Researcher: The binder covers a helical face of its target, a PIN domain-containing protein, along with loops near both ends of the target chain.

The target is: MVETIKHYFWDSCVFIAFLNDESHAYDVNSLRTFLNEAEHGLCKIYTSTIVFAEITPNKLKNSKFGKFDDFLKDMNNTIILLDPNVNIMHRAGLLKDIQYRKNGGKRIITTGDAIMIASYLEAIDGFEIPMDAFHTFDKGKSNSIPEGKGVPLIGYNEWFESVPESILVNRIKNIDICEPIHPEPEMF

The starting design, a 66-residue minibinder, is: MKEDSELSEEEKKLIEILRYLIWGYFKLKKEGASEEDLKIVETLIKITYKELQAFDPNNKKEFKII

The two are predicted to dock like this:
């Protein structure tokens, strides 16, 4: 049976896209749908408190909110915040030791992205949250990114060529990492 | 809000109707629907949300489009 209440983890860029109304680049109406659902208890949206380090006022130039905190208050604190704990930080370190490979390219995940992915896993393991998807817009720049600099999160599962198998690797390959496009709901 | 295992079949149906209506509201808005048409859909959302609220006496929140 499909779970009725869905659980989504949002990357910082998703919040930025919504707050700056970047409808020229992204499906902001899907973001409005998700946020209205979350505000009214029809889904759950989670993120890491590292968003406070990533979503600075300089990132919110086109937003009616000068600070991310003001948005959270306007949403009645609906967004569920996860603080990095020791388990999250240890697992983030393991992710940074992975030598990601795709078509001969080599990458190392950024510290911020590693903490986000590790937080997603800890939501499942430590908090027993039935996470449904990791939402992001991070596609990376394949032709301009130097070797060893960041792994695009969209298409993340393609970066495991010749990466040794492990319990952790198999788990992270199977995370549903996608753009937050709200599916058309089924109706009777 | 209740956990998924605590939801009745009636509650699950209302949640799916709400999802459809909220999704439809923003789809219609993107397609340029009139303010009058959007208000009709918003009213349906509010009515359906009120019906769902009857199953949770602790939830007194009014539905507001954001």

Modeller: All the structures and shifts in binding discussed here are computed, not measured.

Researcher: What does I65F do? Ile65, in the binder's tail, only grazes target Asn36.

Modeller: The variant is predicted to bind more tightly and becomes the running best. Phe65 also just grazes Asn36, while binder Ile66 gains packing against target Glu39. The benefit may be indirect, through how the tail settles.

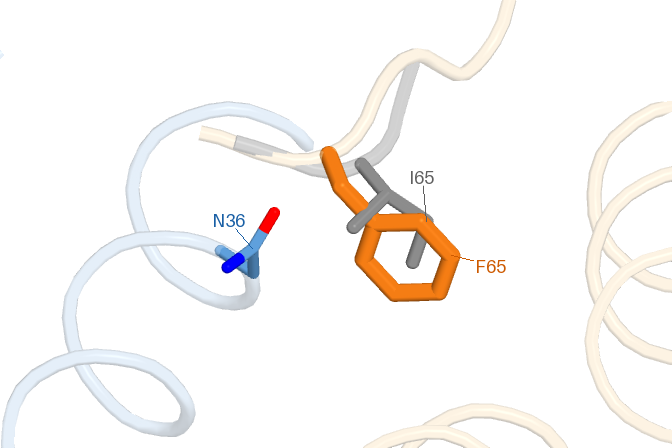
I65F beside target Asn36, with the old side chain gray, the new one orange and the target blue. Dashes in these pictures mark polar contacts in a single prediction; only those that persist from model to model count as bonds in the text.

Researcher: And E62I? Binder Glu62, in the same tail, brushes target His40.

Modeller: Predicted binding is far weaker, so Glu62 stays. Ile62 has no steady target contact and the pose shifts, with binder Asp4 losing its hold on target Thr4. A greasy, branched side chain may reshape the tail, though that is an inference.

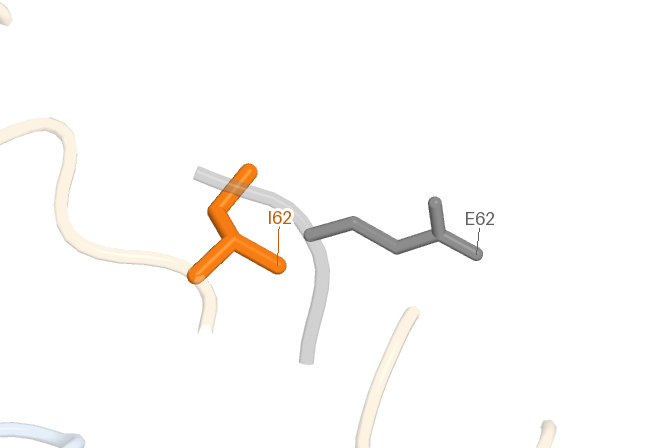
E62I, with no target residue close enough to draw.

Researcher: What about I40M? Ile40, in the binder's second helix, makes no lasting target contact.

Modeller: It ranks about the same and is not kept. Met40 also stays clear of the target, which probably makes this hydrophobic swap neutral.

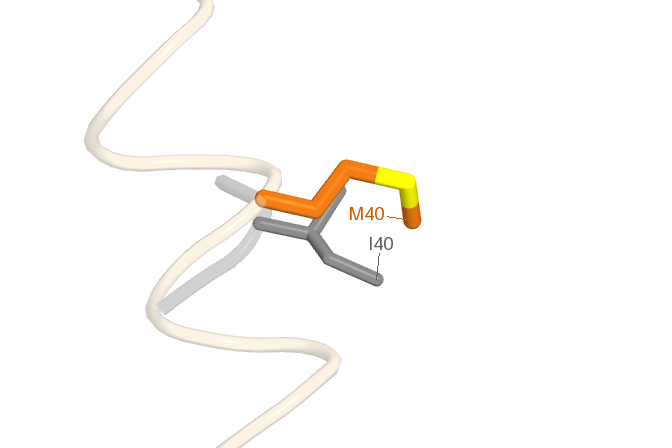
I40M, with no target residue within drawing range.

Researcher: I22L changes the binder's first helix, where Ile22 rests against target Thr33. How does it fare?

Modeller: Predicted affinity falls, and Ile22 remains. Leu22 lies against target Asn36 and Glu37 instead. Leucine has the same size but branches farther from the backbone, so this spot seems sensitive to shape.

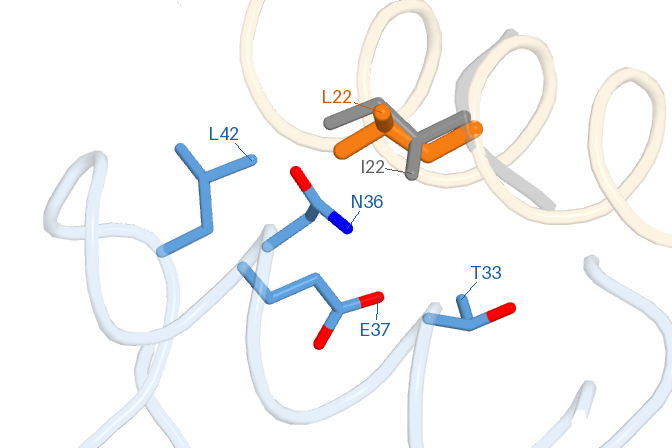
I22L among target Thr33, Asn36, Glu37 and Leu42.

Researcher: What happens with I45A? Ile45, in the binder's second helix, has no stable contact with the target.

Modeller: Predicted binding is stronger, and the change is carried forward with I65F. Ala45 makes no steady contact either, but binder Ile22 now meets target Asn36, and binder Phe26 gains packing and a backbone hydrogen bond with target Asn29. Removing bulk may let the first helix sit closer.

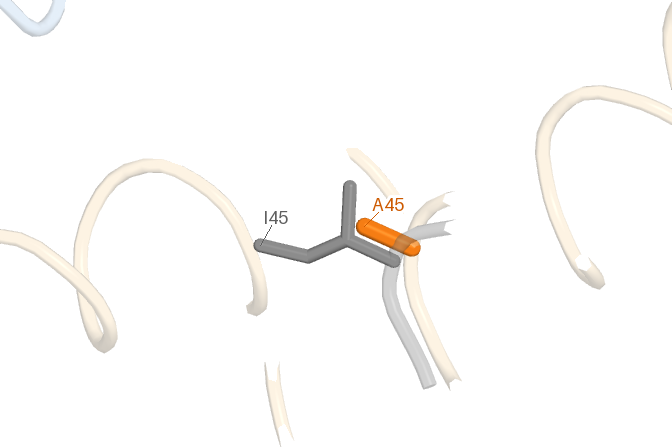
I45A, with no target residue near enough to show.

Researcher: And I22V, now that binder Ile22 touches target Thr33, Asn36 and Glu37?

Modeller: That ranks far lower and is dropped. Val22 only skims those residues, and binder Phe26 loses its packing against target Asn29. Valine keeps isoleucine's branching but is a carbon smaller, probably too short to fill the space.

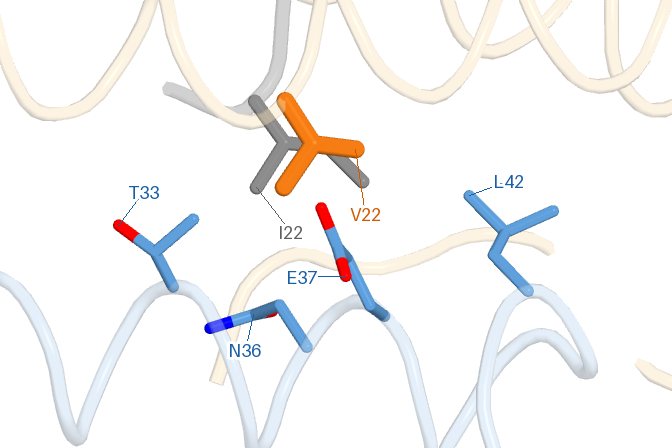
I22V with target Thr33, Asn36, Glu37 and Leu42.

Researcher: I22Y puts a ring where isoleucine meets those same target residues. What follows?

Modeller: It is predicted to bind much more weakly, so isoleucine stays. Tyr22 contacts target Asn36, Glu37, His40 and Leu42 and hydrogen-bonds to His40, but binder Leu7 and Ile15 come away from target Thr4. The bulky ring may make its own contacts at the cost of the wider fit.

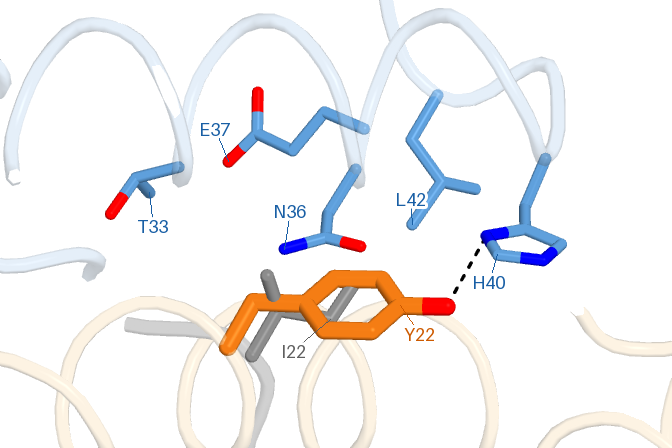
I22Y amid target Thr33, Asn36, Glu37, His40 and Leu42.

Researcher: What of K61Y? Lys61, in the binder's tail, forms a salt bridge with target Glu39 and hydrogen-bonds to its backbone.

Modeller: Predicted binding is weaker, and Lys61 is retained. Tyr61 hydrogen-bonds to target Glu39 and lies against it, His40 and Asn76, but a neutral ring cannot replace the charge pairing. That may explain the drop, along with packing lost at target Thr4 and Ile5.

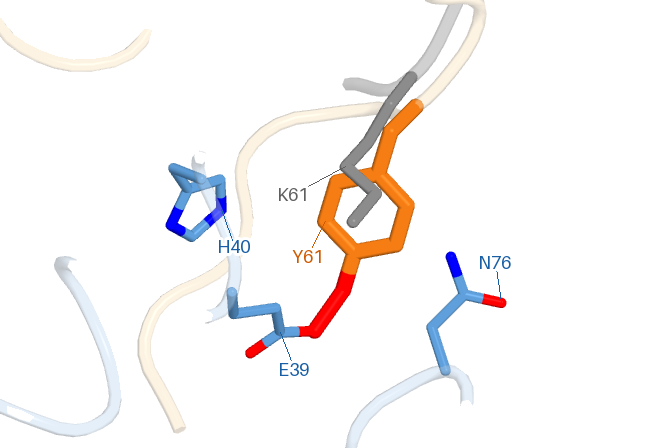
K61Y near target Glu39, His40 and Asn76.

Researcher: How about W23R? Trp23, on the binder's first helix, touches target Thr33, His182, Glu184 and Pro185.

Modeller: Predicted affinity falls steeply, and the running best stands. The variant cannot be placed reliably, so its contacts are unknown. Tryptophan's broad ring spans the target's helix and C-terminal loop, a job that flexible, charged arginine probably cannot do.

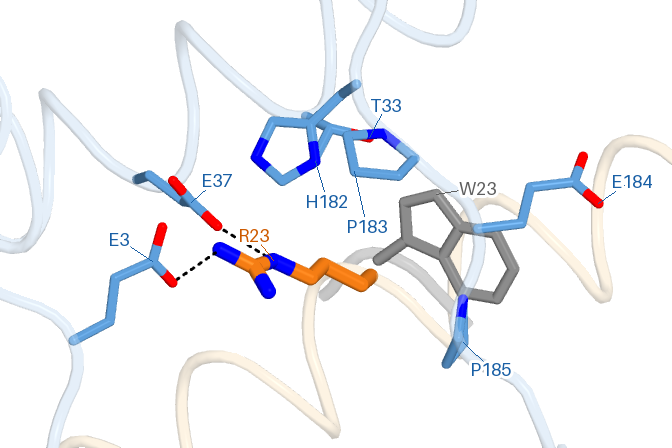
W23R with target residues including Thr33, His182, Glu184 and Pro185.

Researcher: And L7Y? Leu7, in the binder's N-terminal loop, leans on target Thr4 and Ile5.

Modeller: This variant ranks higher and becomes the running best. Tyr7 covers the same residues. Binder Asp4 gains a hydrogen bond to target Thr4, although Asp4 and binder Ile15 stop packing there and Asp4 loses its bond to the backbone of target Ile5. The ring may offer this target loop a broader surface to rest on.

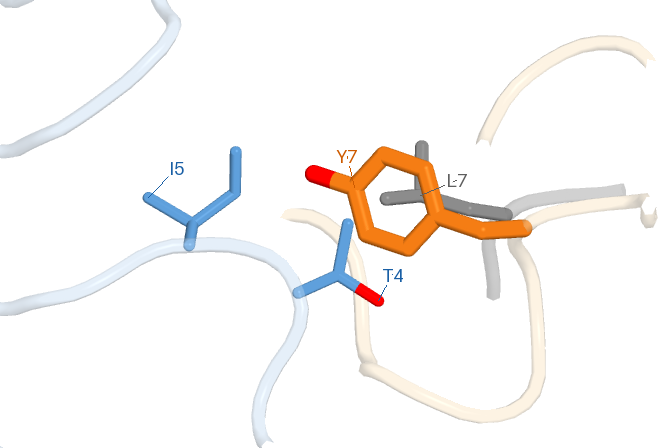
L7Y beside target Thr4 and Ile5.

Researcher: What does I22T do where binder Ile22 sits against target Thr33, Asn36 and Glu37?

Modeller: It is predicted to bind more weakly and is set aside. Thr22 hardly reaches those residues, and binder Arg19 and Phe26 lose packing against target Glu37 and Thr33, respectively. Like valine, threonine seems too small for the spot.

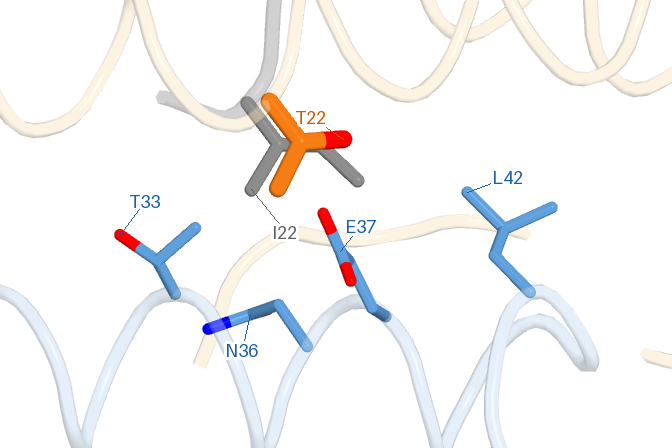
I22T facing target Thr33, Asn36, Glu37 and Leu42.

Researcher: And M1K, at the binder's tip, where Met1 lies against target Lys44?

Modeller: Predicted binding is essentially unchanged, so Met1 stays. Lys1 has no persistent target contact, which suggests that the methionine's packing contributes little.

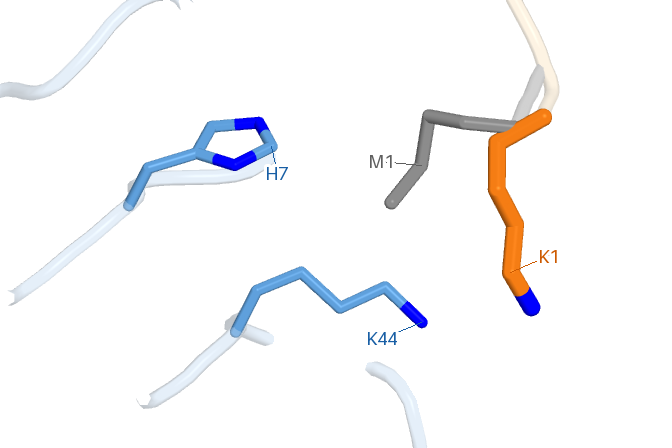
M1K near target His7 and Lys44.

Researcher: What about F26L? Phe26, on the binder's first helix, covers target Asn29, Arg32, Thr33 and Asn36, and its backbone hydrogen-bonds to Asn29.

Modeller: It ranks about level and is not adopted. Leu26 keeps only the packing against target Arg32 and Thr33. Hydrophobic cover of those residues may be enough here.

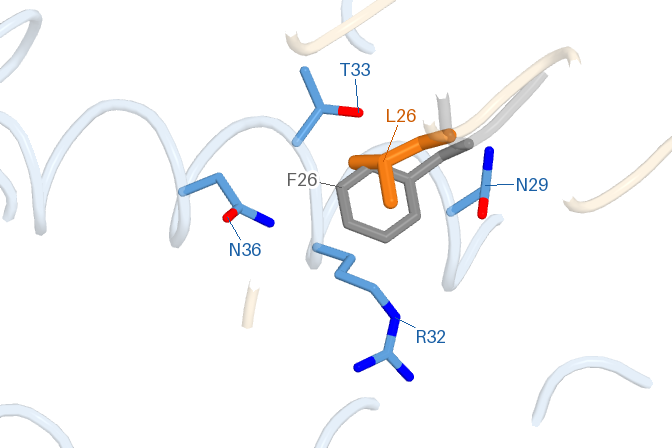
F26L against target Asn29, Arg32, Thr33 and Asn36.

Researcher: I15V shortens Ile15, which touches target Leu42 from the same binder helix. What is the result?

Modeller: Predicted affinity falls, leaving Ile15 in place. Val15 still meets Leu42, but binder Asp4 and Tyr7 lose contacts with target Thr4. Isoleucine may help support that neighboring part of the interface.

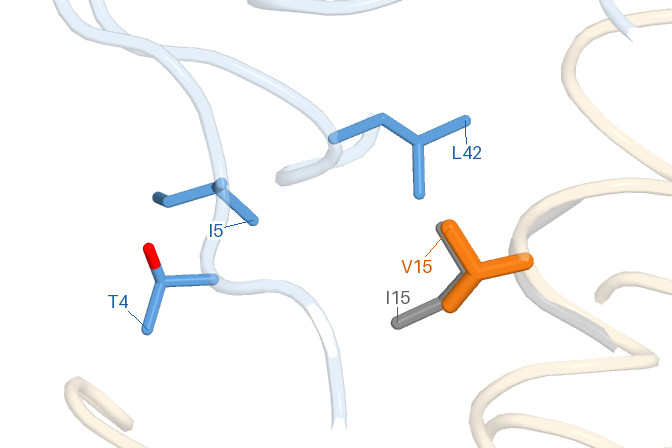
I15V with target Thr4, Ile5 and Leu42.

Researcher: And F63Q? Phe63, in the binder's tail, rests on target His40.

Modeller: Predicted binding is much weaker, so Phe63 is kept. Gln63 touches target Glu39 and His40 and hydrogen-bonds to the Glu39 backbone. However, binder Lys61 loses its salt bridge to Glu39, and binder Lys64 its backbone hydrogen bond to His40. The aromatic ring probably positions the tail for those interactions.

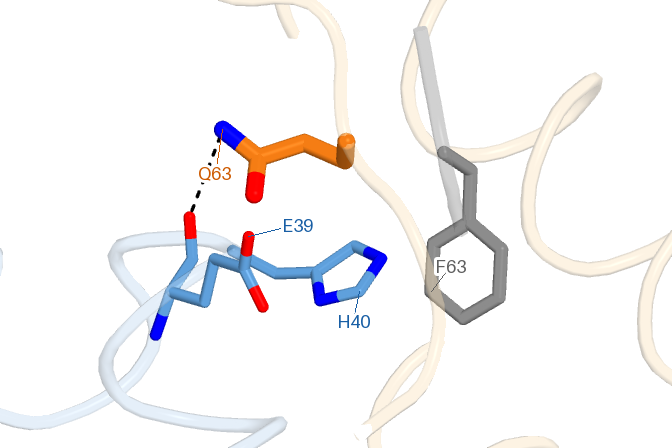
F63Q beside target Glu39 and His40.

Researcher: How does I17V fare? Ile17, on the binder's first helix, only brushes target Met187.

Modeller: Predicted affinity holds about steady, and the running best is unchanged. Val17 lies against target Phe188 instead, so this edge of the interface seems to accept either side chain.

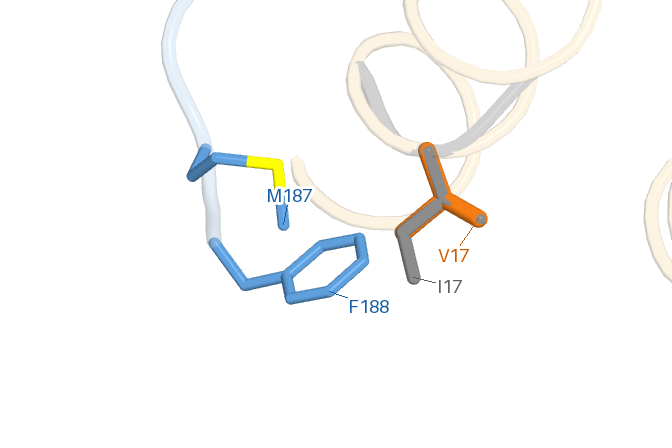
I17V near target Met187 and Phe188.

Researcher: What about D4Y? Asp4, in the binder's N-terminal loop, hydrogen-bonds to the backbone and side chain of target Thr4.

Modeller: The variant ranks far lower, and Asp4 stays. Tyr4 lies along target Val2, Glu3 and Thr4 without those bonds. Binder Tyr7 also loses its packing, and binder Arg19 its bond to the Thr4 backbone. The compact carboxylate likely pins this target loop in a way the ring cannot.

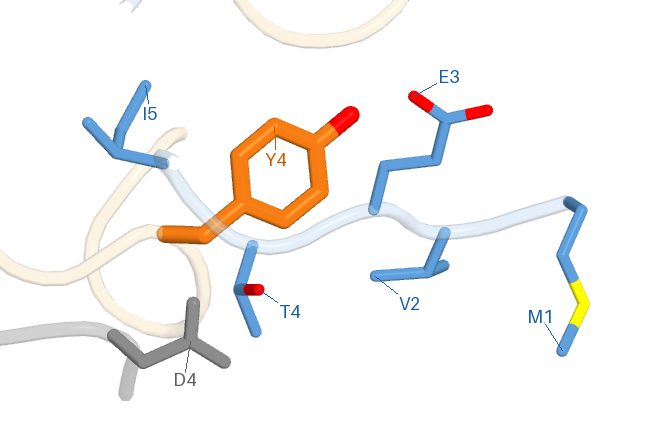
D4Y alongside target Met1, Val2, Glu3, Thr4 and Ile5.

Researcher: Which design comes out best overall?

Modeller: The one carrying L7Y/I45A/I65F. It is predicted to bind far more tightly than the start, with a confidently modelled interface.

Its sequence is: MKEDSEYSEEEKKLIEILRYLIWGYFKLKKEGASEEDLKIVETLAKITYKELQAFDPNNKKEFKFI

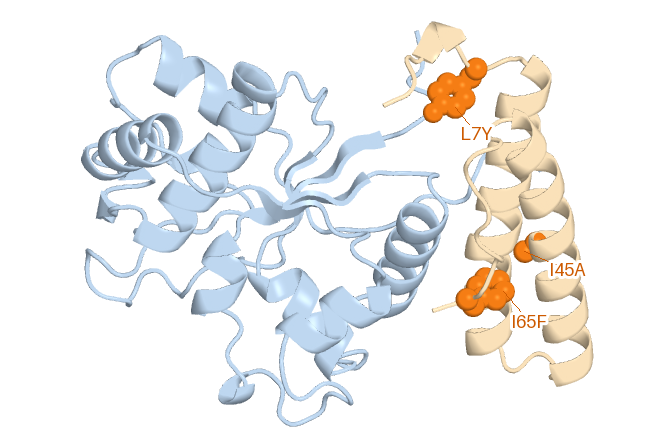
The whole final complex, with the target pale blue, the binder pale orange and the L7Y/I45A/I65F side chains as orange spheres.

Researcher: So what does this target want from a binder?

Modeller: On the binder's first helix, the predictions favor Ile22 fitted against target Thr33, Asn36 and Glu37, and Trp23 reaching across to the target's C-terminal loop. Position 26 accepts phenylalanine or leucine. Around target Thr4, Ile5 and Leu42, they favor hydrogen bonds from binder Asp4, a tyrosine ring at 7 and isoleucine at 15. At target Glu39 and His40, they favor the positive charge of binder Lys61 and the ring of Phe63. Binder Ala45, Glu62 and Phe65 are preferred despite little direct contact, perhaps for how they seat their neighbors.

The predictions argue against shrinking, enlarging or rebranching binder Ile22, replacing the rings at 23 and 63 with charged or polar side chains, and trading the charged groups at 4 and 61 for tyrosine. New local contacts are a poor bargain when the rest of the modelled interface loosens.